User: The target is UPF0102 protein C12CBH8_17310, from Eubacteriales: MTPAEKGVFGEQIATILLEKKGYAIVDRRYRTRWGEIDIIAQKERYLVFVEVKTRSLSAIAAPKEWVDAAKQRHIVKTASLYWMEHGPDLQPRFDVVEIVLTEDRPLVRHIENAFDAGDAFGSA

The starting design is an 87-residue minibinder: EEEDEEDEEDEDNEDDDEVILEGYYMYKKMLKILKKIIKKHAKKGLSKKEMLKIVKAEMKKELEEEGGKFSPFMERLIEQVVKEYYQ

Where do they meet?

Reply: The site spans the target's helical stretch from Ala4 to Lys21, the strands and loop from Leu101 to Glu112, and Met1, Thr2, Arg28 and Arg29. The binder faces it with helices 1 and 3. All structures and binding effects here are computed, not measured.

User: Binder Glu11, in a loop, has no steady contact. Tyr24, in helix 1, lies against target Phe9, Arg105 and Pro106 and hydrogen-bonds to the Thr102 backbone. Assess whether Glu11Met with Tyr24Phe damages binding.

Reply: It doesn't; predicted binding is stable, and the baseline, the best design so far, stays. Met11 makes no lasting contact, while Phe24 meets target Leu101, Asp104, Arg105 and Pro106. The ring may matter more than its hydroxyl.

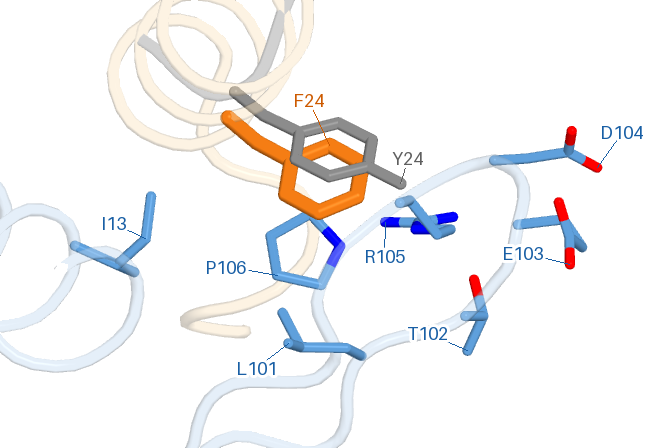
Tyr24Phe near target Leu101 to Pro106, with the old side chain gray, the new one orange and target residues blue. Here and below, any dashes link polar atoms that lie close in one sampled model; the description keeps to bonds found in a majority of the models.

User: Leu77, in helix 3, rests on target Glu5. Does Leu77Met bind more tightly or more loosely than the baseline?

Reply: More loosely, by prediction, so it is dropped. No reliable pose emerges; perhaps the longer methionine fits poorly against the target helix.

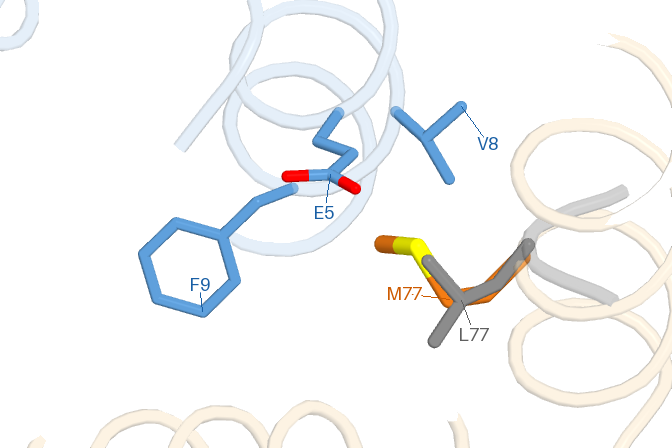
Leu77Met near target Glu5, Val8 and Phe9.

User: Loop residue Asp12 grazes target Val108 and Arg109. Verdict on Asp12Gly?

Reply: Neutral in the predictions, and not kept. Glycine loses that faint contact, which apparently contributes little.

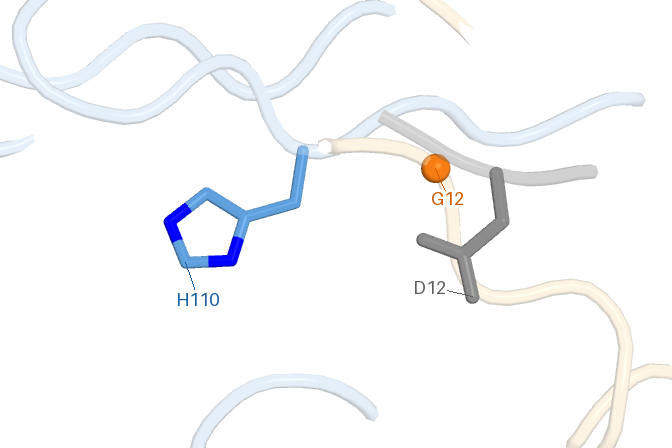
Asp12Gly near target His110.

User: Ile20, in helix 1, touches target Ile13 and Leu17. Phe73, in helix 3, touches target Glu11, Gln12, Thr15 and Arg28. Does Ile20Trp with Phe73Gln damage binding?

Reply: It does; predicted binding suffers, and the baseline stays. The mutant has no dependable pose. Tryptophan may crowd the hydrophobic patch, or glutamine may give up useful ring packing.

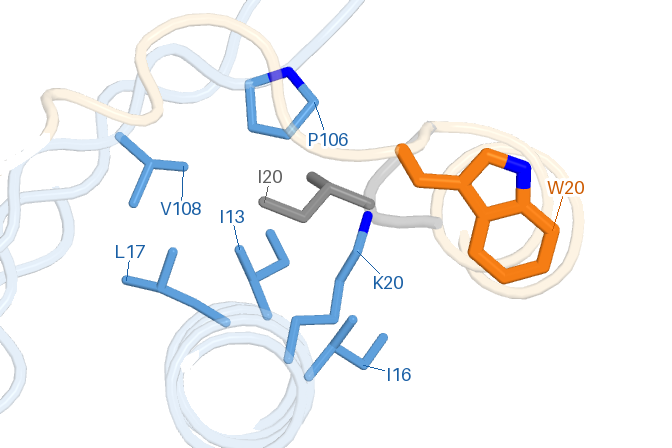
Ile20Trp near target Ile13, Leu17 and Pro106.

User: Back to Leu77, against target Glu5. Is Leu77Val tighter or looser?

Reply: Tighter, as modelled, and it becomes the baseline. Val77 only brushes target Val8, but binder Phe73 and Gln80 now reach Val8 too, and Tyr24 reaches target Met1. Phe73 leaves target Glu11 and Arg28. Given the methionine result, a short side chain probably lets helix 3 seat better.

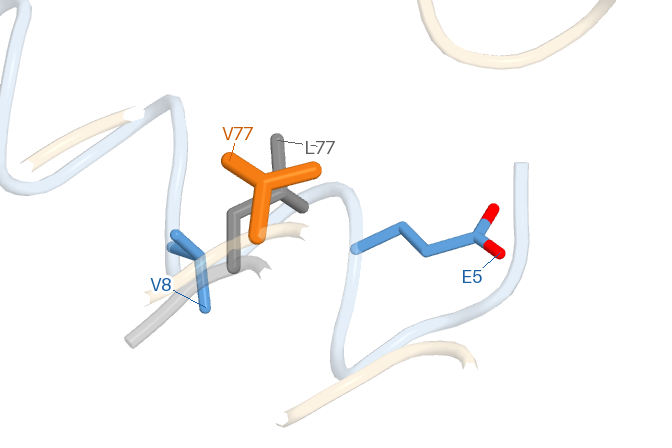
Leu77Val near target Glu5 and Val8.

User: Loop residue Asp10 has no steady contact. Verdict on Asp10Asn?

Reply: Computed as neutral, so the baseline holds. Asparagine finds no partner either, and the charge here seems unimportant.

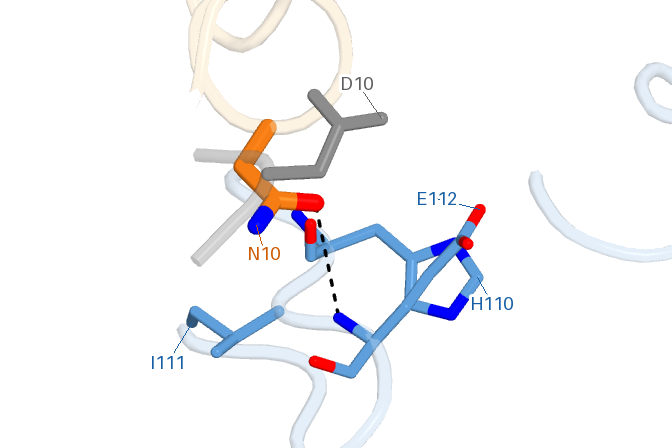
Asp10Asn near target His110, Ile111 and Glu112.

User: In helix 1, Glu14 now has no steady contact, while Tyr27 touches target Met1 and Phe9 and hydrogen-bonds to the Glu5 backbone. Assess whether Glu14Phe with Tyr27Phe damages binding.

Reply: It does; predicted binding weakens, and both are dropped. Phe14 gains target Val100 and Leu107 to Arg109. Phe27 keeps the packing without the hydrogen bond, and Tyr24 leaves target Met1. Either replacement could be responsible; added contacts alone don't ensure improvement.

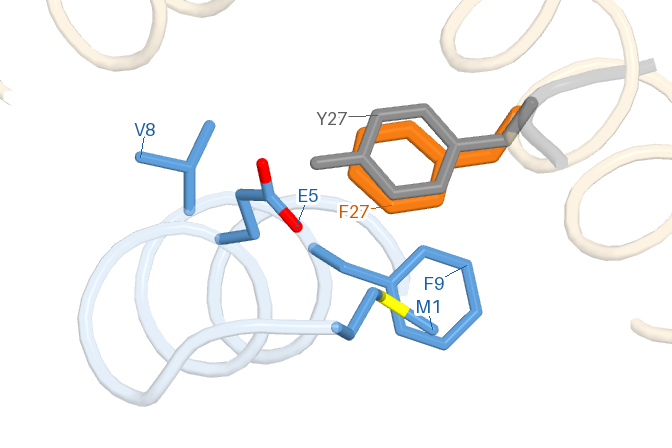
Tyr27Phe near target Met1, Glu5 and Phe9.

User: Asp15, in helix 1, skims target Pro106. Tyr24 lies among target Met1, Phe9, Leu101 and Asp104 to Pro106, bonded to the Thr102 backbone. Is Asp15Glu with Tyr24Leu tighter or looser?

Reply: Far looser by prediction, and discarded. No trustworthy pose forms. Since phenylalanine was tolerated at 24, losing the ring is a plausible cause, though Asp15Glu may contribute.

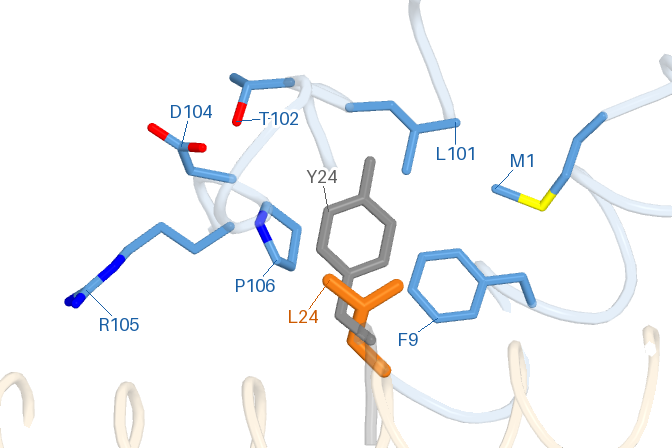
Tyr24Leu near target Phe9, Leu101, Thr102 and Pro106.

User: Asp16, in helix 1, has no steady contact; Tyr27 still engages target Met1, Glu5 and Phe9. Verdict on Asp16Glu with Tyr27Met?

Reply: Predicted to be beneficial, and both carry forward. Glu16 has no stable partner, while Met27 lies against target Phe9, Gln12 and Ile13. Binder Ile20, Tyr24 and Leu31 gain target Leu17, Ile13 and Phe9 respectively, though Tyr24 leaves Met1 and Asp104. Flexible methionine may suit this largely nonpolar face, but glutamate also favors helices more than aspartate does.

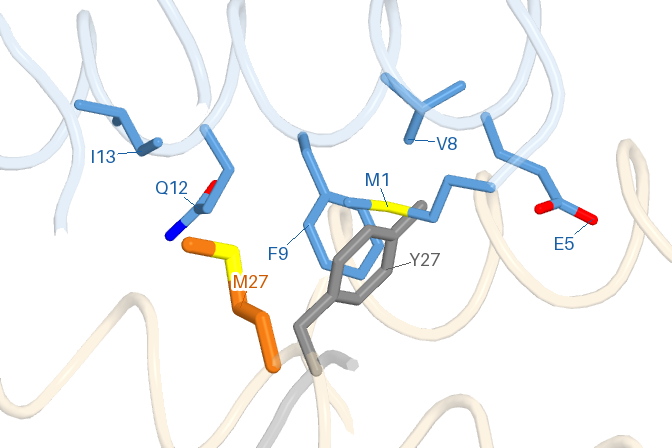
Tyr27Met near target Phe9, Gln12 and Ile13.

User: Ile20 now touches target Leu17. Does Ile20Val damage binding?

Reply: It doesn't; predicted binding improves, making this the baseline. Val20 keeps Leu17 and adds target Pro106. A compact hydrophobic side chain seems to fit between them, consistent with the tryptophan mutant's decline.

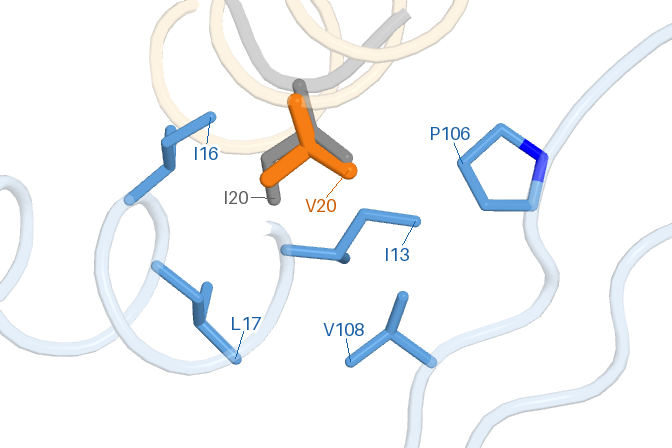
Ile20Val near target Leu17 and Pro106.

User: Neither Asp10 nor Glu62, in helix 2, holds a target contact. Is Asp10Asn with Glu62Val tighter or looser?

Reply: Tighter in the model, and both are kept. Neither new residue engages the target, and Val20 loses target Pro106, so the contacts don't explain the gain.

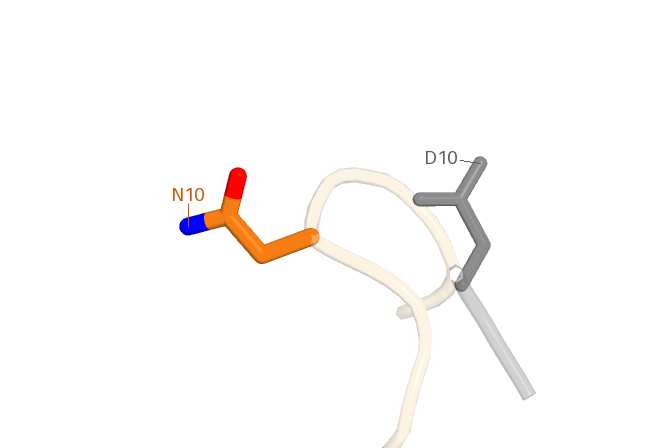
Asp10Asn with the old binder laid onto the new pose and no target residue close enough to draw.

User: In helix 1, Val19 touches target Lys20, and Lys35 forms a salt bridge with target Glu5. Verdict on Val19Phe with Lys35Val?

Reply: Strongly detrimental, as computed, and not adopted. The pose becomes uncertain. The lost salt bridge, the extra bulk at 19, or both could be the cause.

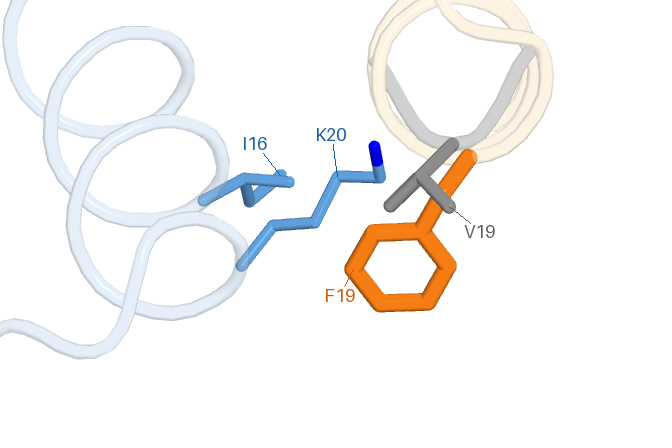
Val19Phe near target Ile16 and Lys20.

User: Leu31, in helix 1, touches target Met1 and Phe9. Arg76, in helix 3, touches target Val8 and the like-charged Arg29 and forms a salt bridge with target Glu11. Assess whether Leu31Tyr with Arg76Val damages binding.

Reply: It does; predicted binding suffers greatly, so the baseline stays. Tyr31 keeps its neighbors and hydrogen-bonds to target Glu5, while Val76 retains only Val8. The salt bridges from binder positions 76 and 35 vanish, and Tyr24 leaves target Phe9. New bridges from binder Glu14 to target Lys21 and binder Glu16 to target Arg105 apparently cannot compensate.

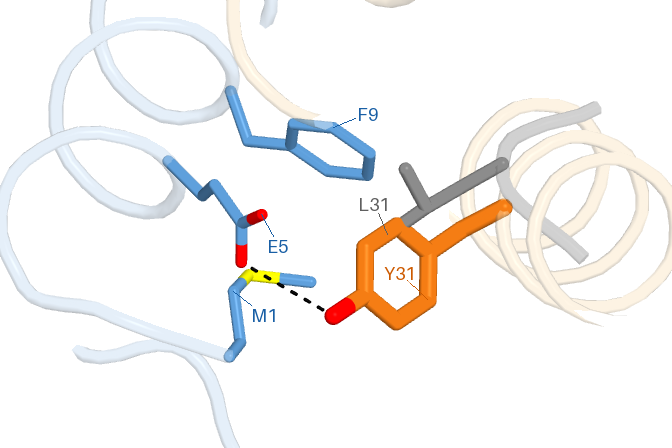
Leu31Tyr near target Met1, Glu5 and Phe9.

User: Met27 touches target Phe9, Gln12 and Ile13, and Arg76 pairs with target Glu11. Is Met27Trp with Arg76Asp tighter or looser?

Reply: Much looser, the predictions say, and both are discarded. No credible pose remains. Aspartate could repel target Glu11, and tryptophan may be too bulky. Both mutants lacking Arg76 fare badly, though neither isolates it.

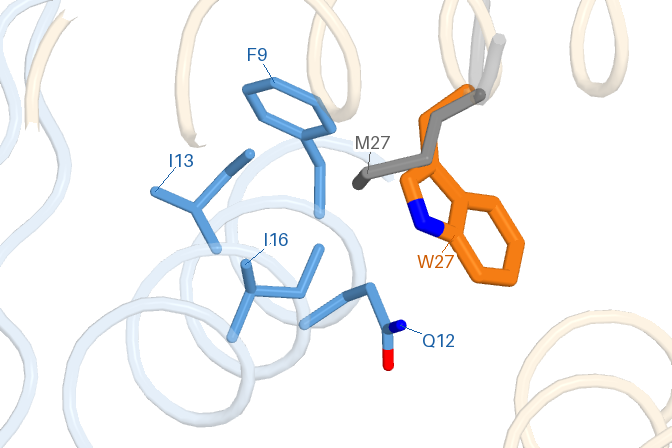
Met27Trp near target Phe9, Gln12 and Ile13.

User: Glu84, in helix 3, hydrogen-bonds to target Thr2 and touches the like-charged Glu5. Verdict on Glu84Phe?

Reply: Detrimental in the model, so Glu84 stays. Phenylalanine touches Thr2 but cannot form that hydrogen bond, which seems to outweigh any relief from repulsion.

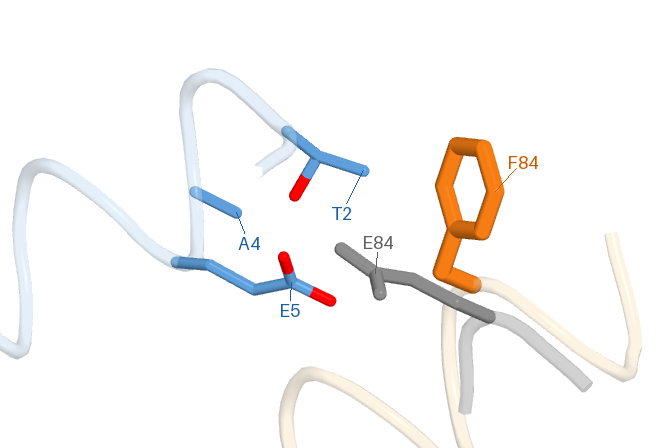
Glu84Phe near target Thr2, Ala4 and Glu5.

User: Asp12, in the loop, and Asp17, in helix 1, currently lack steady contacts. Does Asp12Val with Asp17Arg damage binding?

Reply: It doesn't; predicted binding improves, giving a new baseline. Val12 nestles against target Leu17, Val108 and Arg109, while Arg17 stays free. Binder Glu11 gains a backbone-mediated hydrogen bond with target Lys21 and approaches Glu112, and Tyr24 leaves target Ile13. Valine may anchor the loop where glycine offered nothing, though Arg17 could also help.

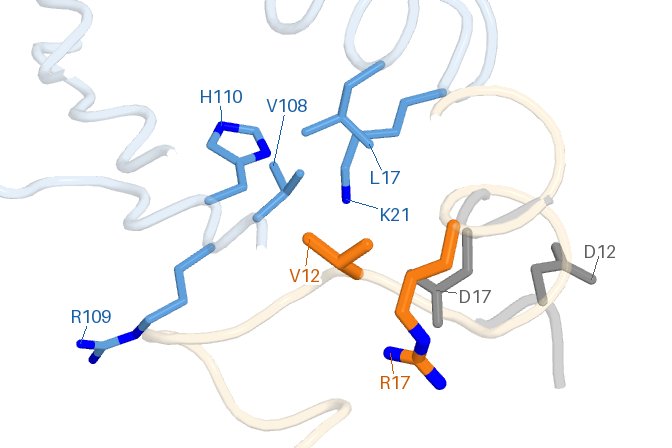
Asp12Val and Asp17Arg near target Leu17, Val108 and Arg109, with the old binder laid onto the new pose.

User: Loop residue Glu1 has no steady contact. Binder Glu11 makes hydrogen bonds involving backbone with target Lys21 and His110 and touches the like-charged Glu112. Is Glu1Asn with Glu11Gly tighter or looser?

Reply: Neither; it is predicted to bind about as well, and the baseline stands. Asn1 stays free, Gly11 keeps the Lys21 bond, and binder Asn10 takes over the His110 bond. Gln80 also gains target Val8. This stretch probably relies on its backbone more than on the glutamate side chain.

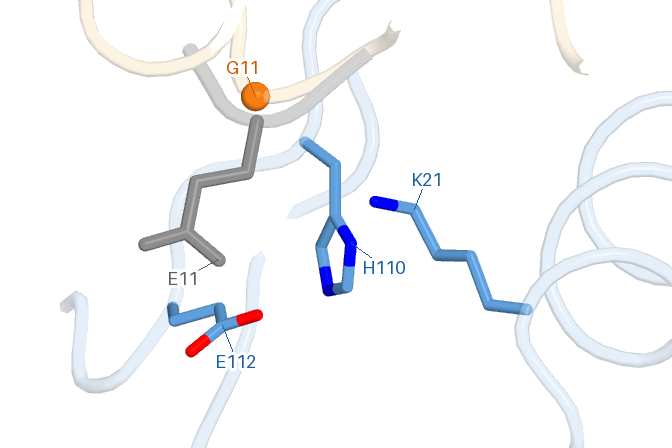
Glu11Gly near target Lys21, His110 and Glu112.

User: Which design is best overall?

Reply: The one carrying Asp10Asn, Asp12Val, Asp16Glu, Asp17Arg, Ile20Val, Tyr27Met, Glu62Val and Leu77Val. It is predicted to bind far better than the start, with a confidently modelled interface: EEEDEEDEENEVNEDEREVVLEGYYMMKKMLKILKKIIKKHAKKGLSKKEMLKIVKAEMKKVLEEEGGKFSPFMERVIEQVVKEYYQ

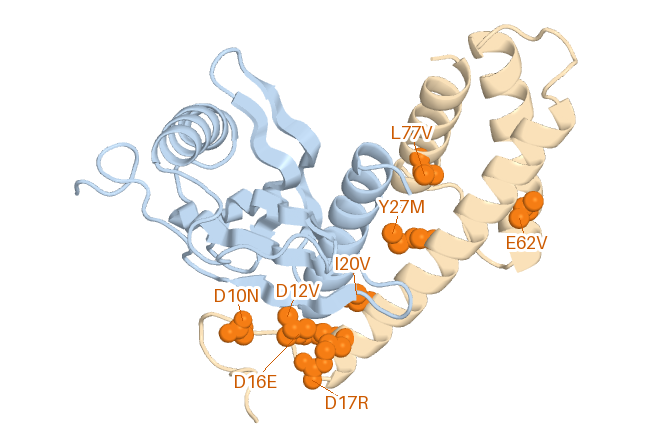
The final complex, with the target pale blue, the binder pale orange and side chains that differ from the start as orange spheres.

User: What does this target want from a binder?

Reply: The predictions favor an aromatic ring at binder position 24, among target Phe9, Leu101, Arg105 and Pro106, with Met27, Leu31 and Phe73 also covering Phe9. They favor small hydrophobic side chains at 12 and 20, beside target Leu17, and at 77, near target Val8. Around this core, they support keeping binder Lys35, Arg76 and Glu84 as partners for target Glu5, Glu11 and Thr2.

They disfavor methionine at 77 and phenylalanine at 84. With less certainty, since these replacements come in pairs, they also argue against bulky rings at 19, 20 and 31, tryptophan at 27, leucine at 24, and removing the positive charges at 35 and 76.